Q: What is the target, and where does the binder sit?

A: It is a GxxExxY protein from Bacteroides. An 86-residue minibinder pairs a strand with one of the target's and covers neighbouring strands and loops. All structures and outcomes here are computed predictions, not measurements.

Q: The target sequence is: MDNFLAMERKGRDLFKSLLEDGNITKYKESTGRYNPVDFYLMHNEDKIVAEIKCRDIRYVNYPTHLMETEKLKSLLAVKDTHDCKAAWYVNFFGEDICFIYNADKVKNLRSETAYCNYTTANYNYYKTTKGVIMIPTNLAGIFIRKNGRWRNGSLKDITTFATSK

The starting binder is: MLRLRVEVAGKSFEIKSSKDDSGLEENEEEVFEEVLKLVRENPELAEEQISPLRIYDLDTGKEYRYRLYYDPLEKRLFIIKRKEEQ

Co-folded model of the target and the binder:
């Protein structure tokens, strides 16, 4: 089984459960490898697009989360093309912690040029340099899953939650 | 041969690049791969998400300032190049 495809499916399923717990029932999951976003949804009559990132790791309290500037630009372009109110960058840590960033609120953060060695999704050496933003985690909407239900949380709640597990 | 001192997390290491005798700028990718290899072999160097990473050319004395960044979502290390964009 391809771990990346399985993790993508897991992230999309987690996001559906989060949306439904928040009484957001009008959403469409995108398909195909060329779709620029993972979800289209309606929240309080506003159109929203979302990109989902999920890895099977436990949360450690890091001060920032990284986003590639090409992804940020793509999200903002889709938001504008579909006349959406917002575009969300959604990060899941394991199955019980979620950070949601509003692309419009992070778009003016200073971008940096970064080098990394291989990604599993990139077989081309000359693409190891990329633009990134380092997003302070206090800019996120934070959600925590307890007893099978997602609810709004905070960084303080995450620290207490992670220590108790 | 490019001879470098790498300082990260309060520790100092020597590395060499044999690809070209030009400066770090002409050998950037090879140097960065060696630094990332060093950090992977010494995980204590990446305990903080963001750390200063300084590289000194031992022949010219030129100092290069970067930052080491750990992305926990993908479990990957990044070297953040100069703070100046473009």
């Amino acid at each position: 089984m391809d771990n990346f495809l399985a993790m993508e499916r897991k992230g999309r399923d987690l996001f559906k459960s989060l949306l439904e717990d928040g009484n957001i029932t009008k959403y469409k999951e995108s398909t195909g490898r060329y779709n620029p976003v993972d979800f289209y949804l309606m929240h309080n009559e506003d159109k929203i697009v979302a990109e989902i990132k999920c890895r099977d790791i436990r949360y450690v309290n890091y001060p920032t989360h990284l986003m590639e500037t090409e992804k940020l630009k793509s999200l903002l372009a889709v938001k504008d093309t579909h006349d959406c109110k917002a575009a969300w960058y959604v990060n899941f840590f394991g199955e019980d912690i979620c950070f949601i960033y509003n692309a419009d609120k992070v778009k003016n953060l200073r971008s940096e040029t970064a080098y990394c060695n291989y990604t599993t999704a990139n077989y081309n050496y000359y693409k190891t340099t990329k633009g990134v933003i380092m997003i302070p985690t206090n800019l996120a909407g934070i959600f925590i899953r307890k007893n099978g239900r997602w609810r709004n949380g905070s960084l303080k709640d995450i620290t207490t939650f992670a220590t108790s597990k | 041969m490019l001879r470098l001192r790498v300082e990260v997390a309060g520790k100092s290491f020597e590395i060499k690049s044999s690809k070209d005798d030009s400066g770090l700028e002409e050998n950037e990718e090879e140097v960065f791969e060696e630094v990332l290899k060093l950090v992977r072999e010494n995980p204590e160097l990446a305990e903080e998400q963001i750390s200063p990473l300084r590289i000194y050319d031992l022949d010219t004395g030129k100092e290069y300032r970067y930052r080491l960044y750990y992305d926990p979502l993908e479990k990957r290390l990044f070297i953040i190049k100069r703070k100046e964009e473009q």

Binder F78, in strand 5, rests on target L66, A114 and C116. Should I expect F to M at position 78 to leave binding intact, or change it?

A: Change it for the better, in the prediction. M78 keeps target L66 and C116, and binder D71 also reaches L66. A flexible chain may fit better than a rigid ring. This becomes the running best, on which the next design builds.

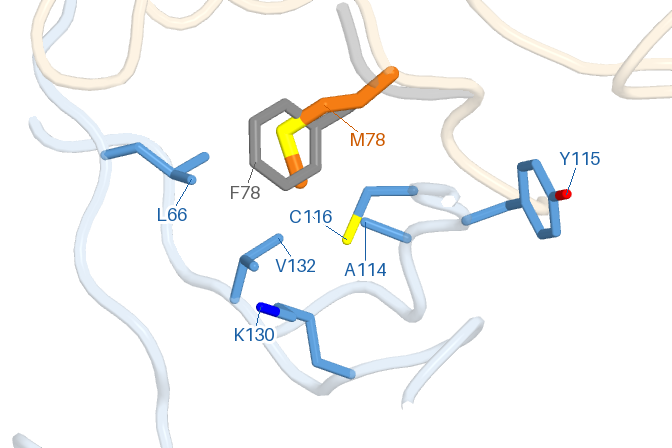
F to M at position 78, old side chain gray and new orange, with target residues including L66, A114 and C116 in blue. In every panel, a dashed line is a polar contact in that particular model; the text follows the consensus of the predictions, so the two can differ.

Q: Next come E to Q at position 33, I to S at 50, E to Q at 74 and I to W at 79. Binder E33 hydrogen-bonds to target Y115 and N117, I50 grazes target T64 and M134, E74 forms salt bridges with target K53 and R55, and I79 pairs backbones with target Y115. Would predicted binding differ from the running best?

A: Yes, it is far weaker, with no reliable placement. Losing the salt bridges may contribute, but no replacement is isolated.

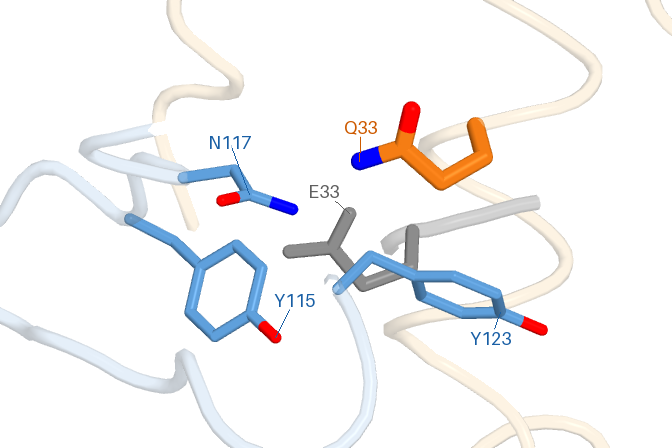
E to Q at position 33, with target Y115, N117 and Y123.

Q: Binder Y69, in strand 4, hydrogen-bonds to target T64, and K81 pairs backbones with target T113. Will Y to F at position 69 with K to Q at 81 strengthen modelled binding?

A: No, it is predicted to be much weaker. Q81 keeps the backbone bond, and F69 still lies against target L66 and M134. The missing hydroxyl bond to T64 is the likelier cause.

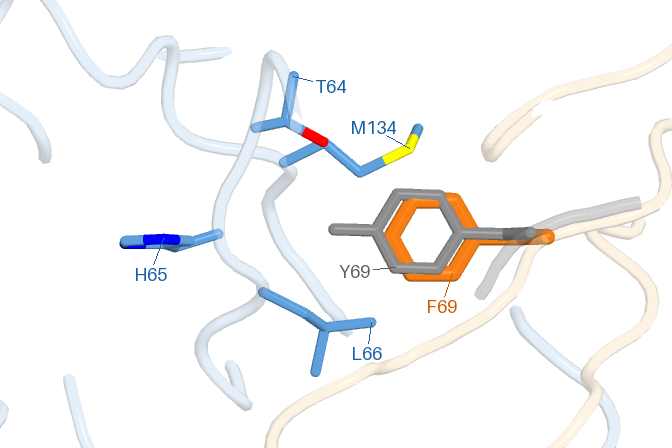
Y to F at position 69, with target T64, L66 and M134.

Q: Binder L24 has no lasting target contact, while loop residue L73 touches target K53, R55, N91 and F93. Should I expect L to V at position 24 with L to M at 73 to change binding?

A: Yes, the prediction improves, and both carry forward. M73 touches the same residues, though its backbone bond to R55 goes, as does binder R76's salt bridge to target E68. The contacts don't explain the gain.

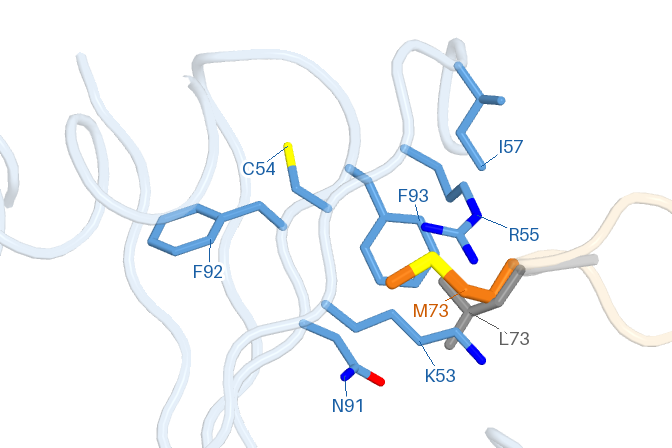
L to M at position 73, with target K53, R55, N91 and F93.

Q: Take K to R at position 11, E to R at 41, L to F at 77 and K to N at 83. Binder K83 brushes target R110; the others lack steady contact. Would modelled binding differ?

A: Yes, it is stronger, making this the running best. N83 hydrogen-bonds to the backbone of target S111, and binder A46's backbone bonds to target Y62. Either might help, but the four replacements can't be separated.

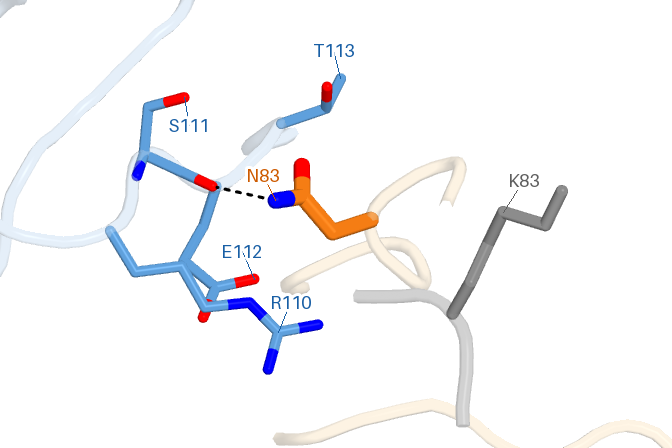
K to N at position 83, with target R110 and S111.

Q: Will N to V at position 83, replacing that partner of target S111, strengthen predicted binding?

A: No, it is about as strong, so N83 stays. V83 makes no lasting contact, suggesting the bond matters little.

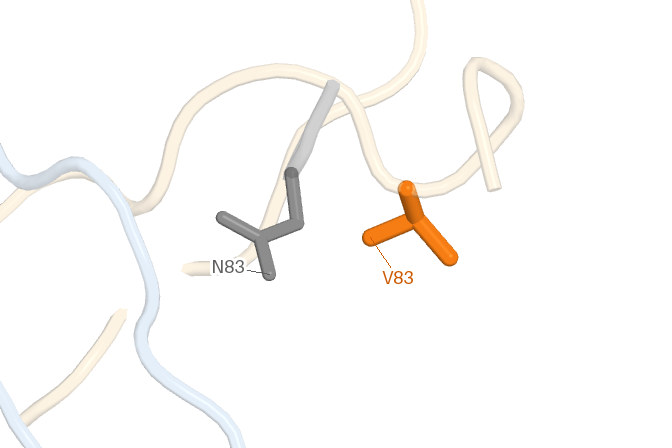
N to V at position 83, the old binder laid onto the new pose, with no target residue close enough to draw.

Q: Binder I79, in strand 5, pairs backbones with target Y115. Should I expect I to E at position 79 to leave binding intact?

A: No, predicted binding is far worse, with no dependable pose. Glutamate has the same backbone groups, so a hydrophobic, strand-favoring side chain may be what holds them in place.

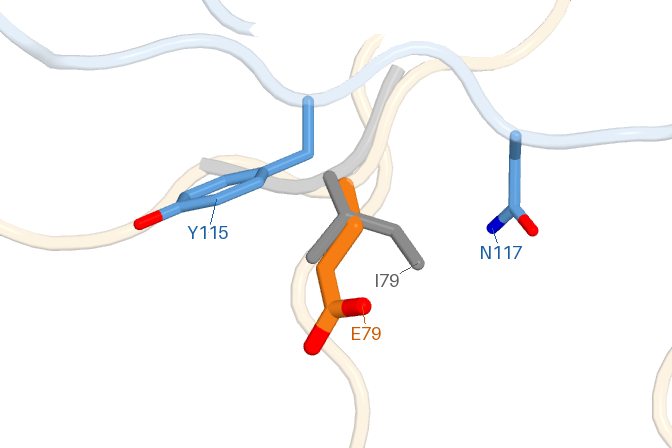
I to E at position 79, with target Y115 and N117.

Q: Binder E85, near the chain's end, has no steady target partner. Would E to R at position 85 alter modelled binding?

A: Essentially no, and it isn't kept. R85 finds no partner either, probably why its charge hardly matters.

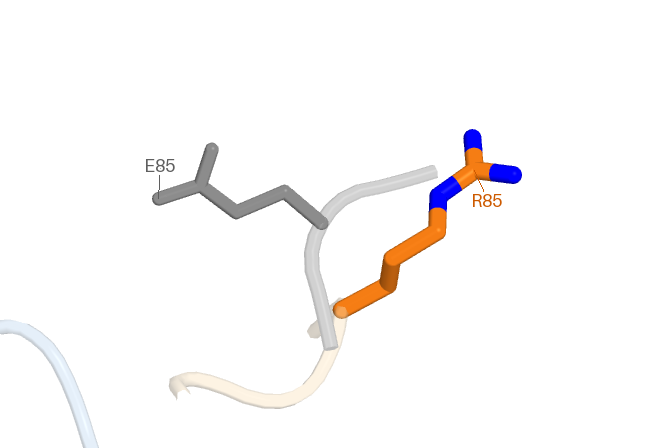
E to R at position 85, the old binder laid onto the new pose, with no target residue close enough to draw.

Q: Binder loop residue Q49 lies against target Y62 and P63 and hydrogen-bonds to T64's backbone and side chain. Binder M73 covers target K53 through R55, N91 and F93. Will Q to S at position 49 with M to L at 73 strengthen predicted binding?

A: No, it weakens greatly, and the placement becomes uncertain. Earlier designs dock with L73, so suspicion falls on serine's shorter reach.

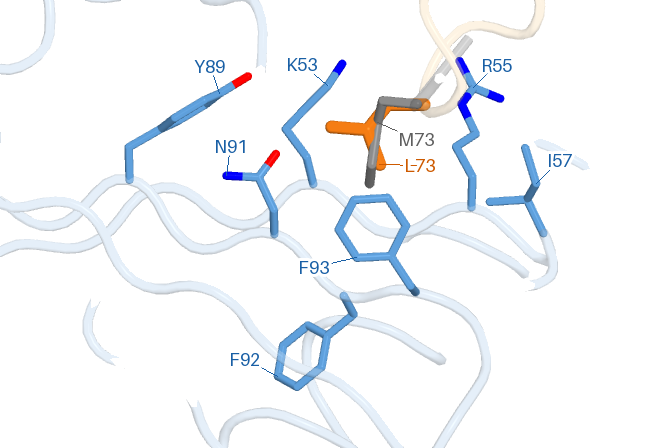
M to L at position 73, with target K53, R55, N91 and F93.

Q: Binder I80 touches target E112 and A114, and K81 pairs with target T113. Should I expect I to V at position 80 with K to M at 81 to change binding?

A: Expect it to stay intact; neither is kept. V80 touches target E112 and M134, and M81 retains the backbone bond, which apparently doesn't need lysine.

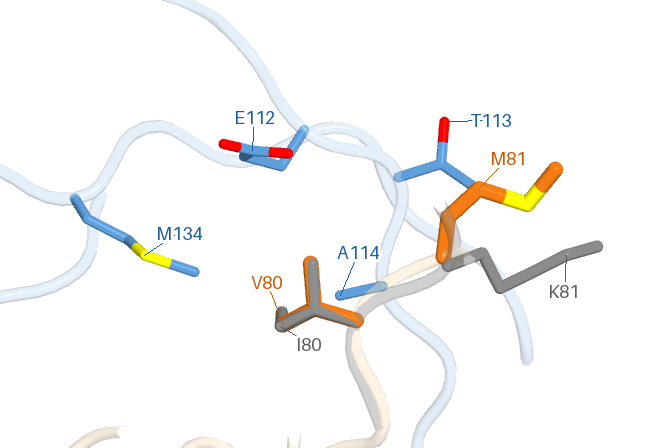
I to V at position 80 and K to M at 81, with target E112, T113, A114 and M134.

Q: Would N to H at position 83, where asparagine bonds to target S111, alter predicted binding?

A: Not appreciably, so the running best stands. Like valine, histidine makes no steady contact, again suggesting a dispensable bond.

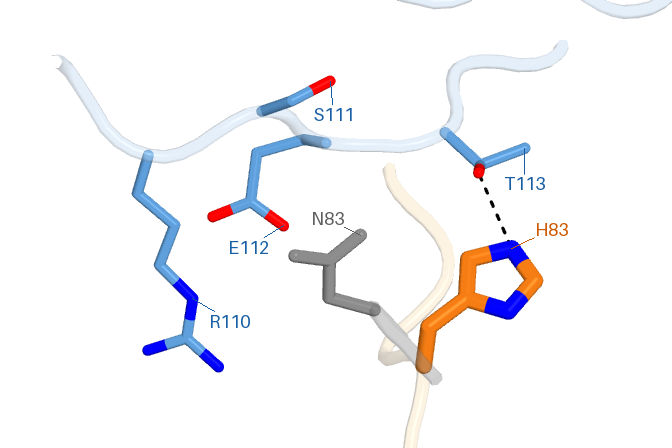
N to H at position 83, with target R110 and S111.

Q: Binder R11 lacks steady target contact, while M78 meets target L66 and C116. Will R to K at position 11 with M to L at 78 strengthen modelled binding?

A: No, it is about as strong, and neither carries forward. L78 meets the same pair, so either aliphatic chain seems to suit this nonpolar patch.

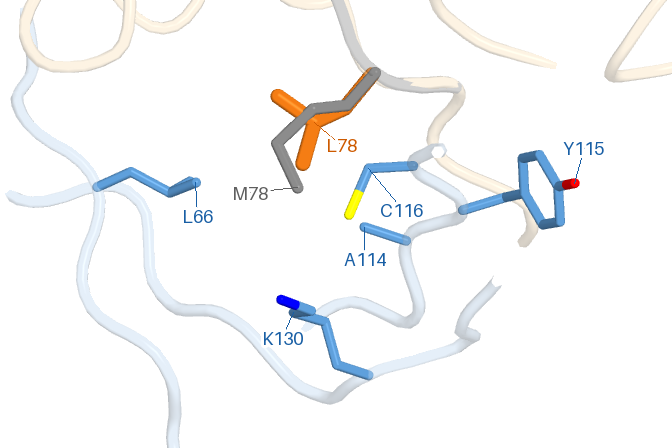
M to L at position 78, with target L66, A114 and C116.

Q: Binder Q49 bonds to target T64, and R76 to the backbone of target Y118. Should I expect Q to F at position 49 with R to A at 76 to change binding?

A: Yes, much for the worse in the prediction. The binder shifts, with F49 on target V60 and Y62, and A76 touching Y118 without bonding. Binder Y69 loses its bond to T64, A46 its bond to Y62, and Y70 its packing on Y62. Either replacement could contribute.

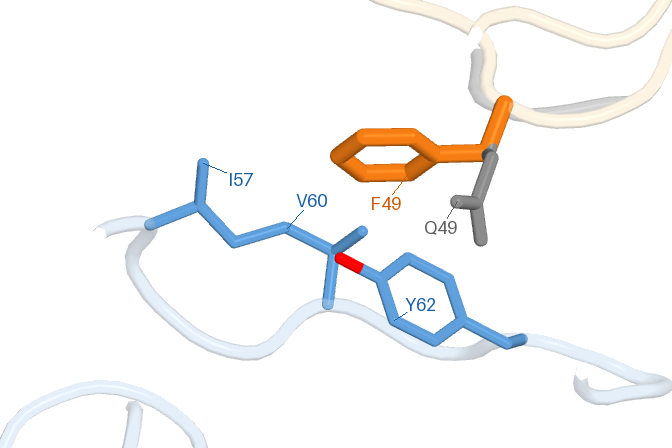
Q to F at position 49, the old binder laid onto the new pose, with target I57, V60 and Y62.

Q: Binder E33, in helix 1, bonds to target Y115 and N117, and Q49 to target T64. Would E to V at position 33 with Q to I at 49 alter computed binding?

A: Yes, it is far weaker. V33 keeps only target Y115, and I49 only target Y62. The pose moves, and the same contacts of binder A46, Y69 and Y70 vanish, plausibly because neither new side chain can hydrogen-bond.

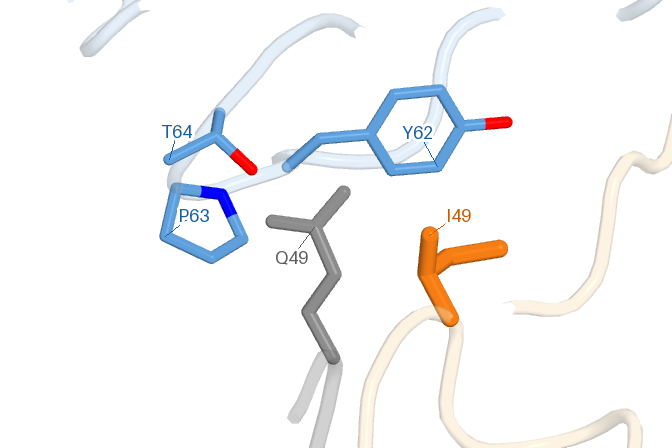
Q to I at position 49, with target Y62, P63 and T64.

Q: Binder E47, in helix 2, skims target Y62, and E85 has no steady partner. Will E to K at position 47 with E to R at 85 strengthen predicted binding?

A: No, it stays about level, and neither is kept. The contacts are unchanged, so both charges seem peripheral.

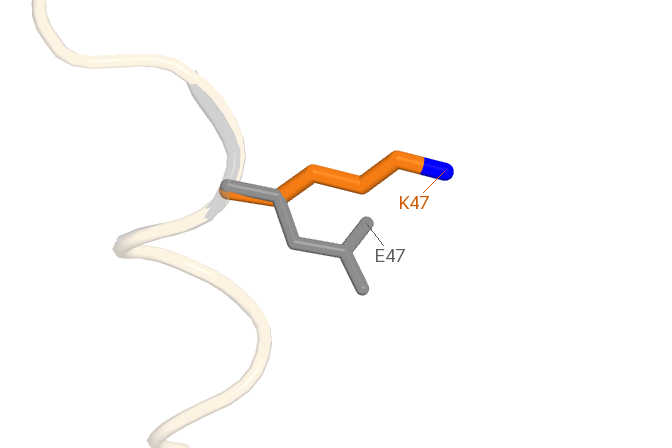
E to K at position 47, with no target residue close enough to draw.

Q: Should I expect Q to K at position 49 alone, replacing the partner of target Y62, P63 and T64, to leave binding intact?

A: No, predicted binding falls sharply. K49 turns to target V60, N61 and Y62, bonding to N61's backbone, and those contacts of binder A46, Y69 and Y70 go again. Glutamine's amide, both hydrogen-bond donor and acceptor, likely anchors this region on T64.

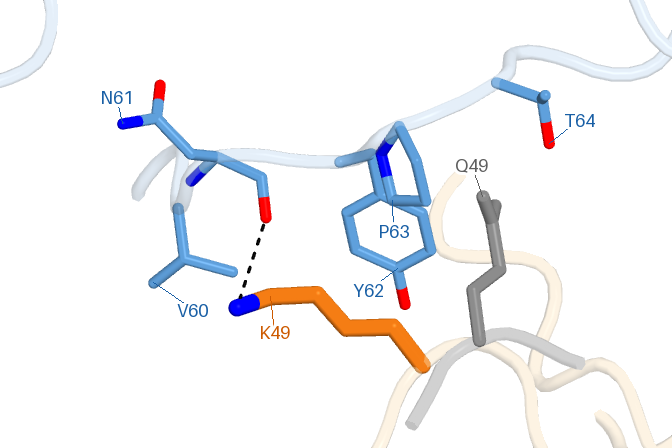
Q to K at position 49, with target V60 through T64.

Q: Consider L to N at position 36, R to L at 40, M to D at 73 and K to H at 81. In order, the old residues meet target Y115, N117, the patch around F93, and T113. Would modelled binding differ?

A: Yes, it is much weaker. D73 forms a salt bridge with target R55 but leaves the rest of its patch. N36 only grazes N117, L40 loses contact, and binder E29 and E33 release Y115, while H81 keeps its backbone bond. Lost hydrophobic packing at either site may be responsible.

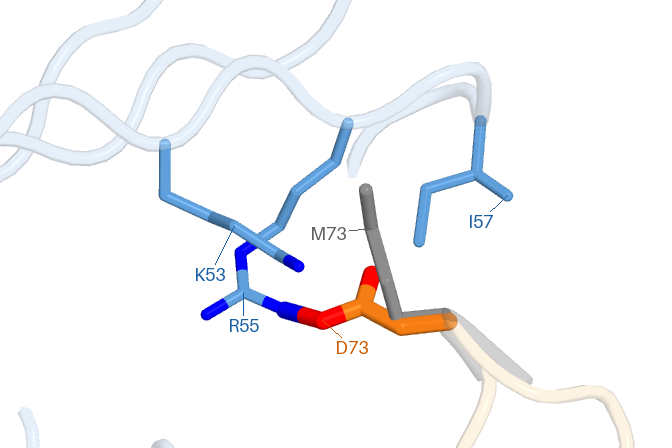
M to D at position 73, the old binder laid onto the new pose, with target K53, R55 and I57.

Q: Binder Q49 bonds to target T64, and M78 rests on target L66 and C116. Will Q to S at position 49 with M to Y at 78 strengthen predicted binding?

A: No, it is far weaker. Y78 adds target A114, V132 and a hydrogen bond to E68, but S49 keeps only target Y62, and binder Y69 loses its T64 bond. This resembles other replacements at 49, though tyrosine may share the blame.

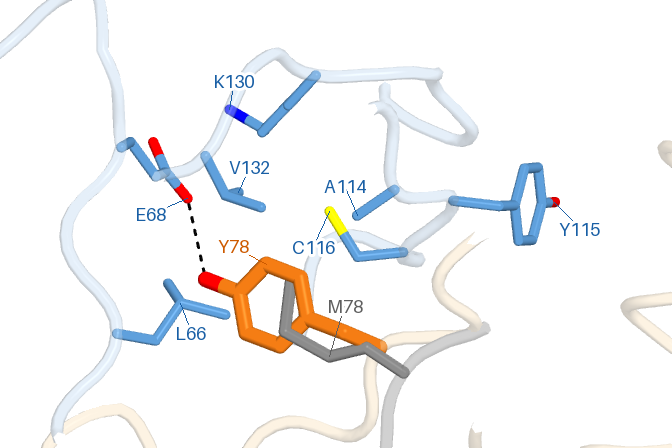
M to Y at position 78, with target L66, E68, C116 and V132.

Q: Which design is best overall?

A: The one carrying R11, V24, R41, M73, F77, M78 and N83. It is predicted to bind far better than the start, with a confidently modelled interface.

Its sequence is: MLRLRVEVAGRSFEIKSSKDDSGVEENEEEVFEEVLKLVRRNPELAEEQISPLRIYDLDTGKEYRYRLYYDPMEKRFMIIKRNEEQ

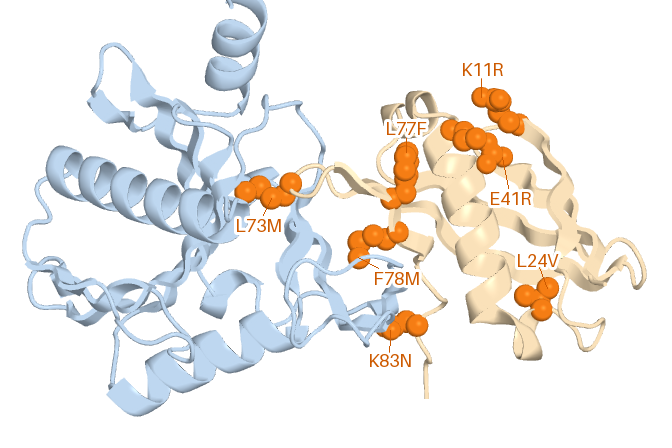
The final complex, target pale blue and binder pale orange, with side chains that differ from the start as orange spheres.

Q: What does this target want from a binder?

A: The predictions favor glutamine at 49 and probably tyrosine at 69, both hydrogen-bonding to target T64. They favor backbone pairing from 79 and 81 to target Y115 and T113, with isoleucine at 79 but latitude at 81. Methionine or leucine suits 78. On evidence from combined replacements, they also favor methionine at 73, an acid at 74 facing target K53 and R55, and binder E33 and L36 against target Y115. Positions 47, 83 and 85 look tolerant. Avoid replacing Q49 or putting glutamate at 79, and be wary of trading hydrophobic packing for polar contacts.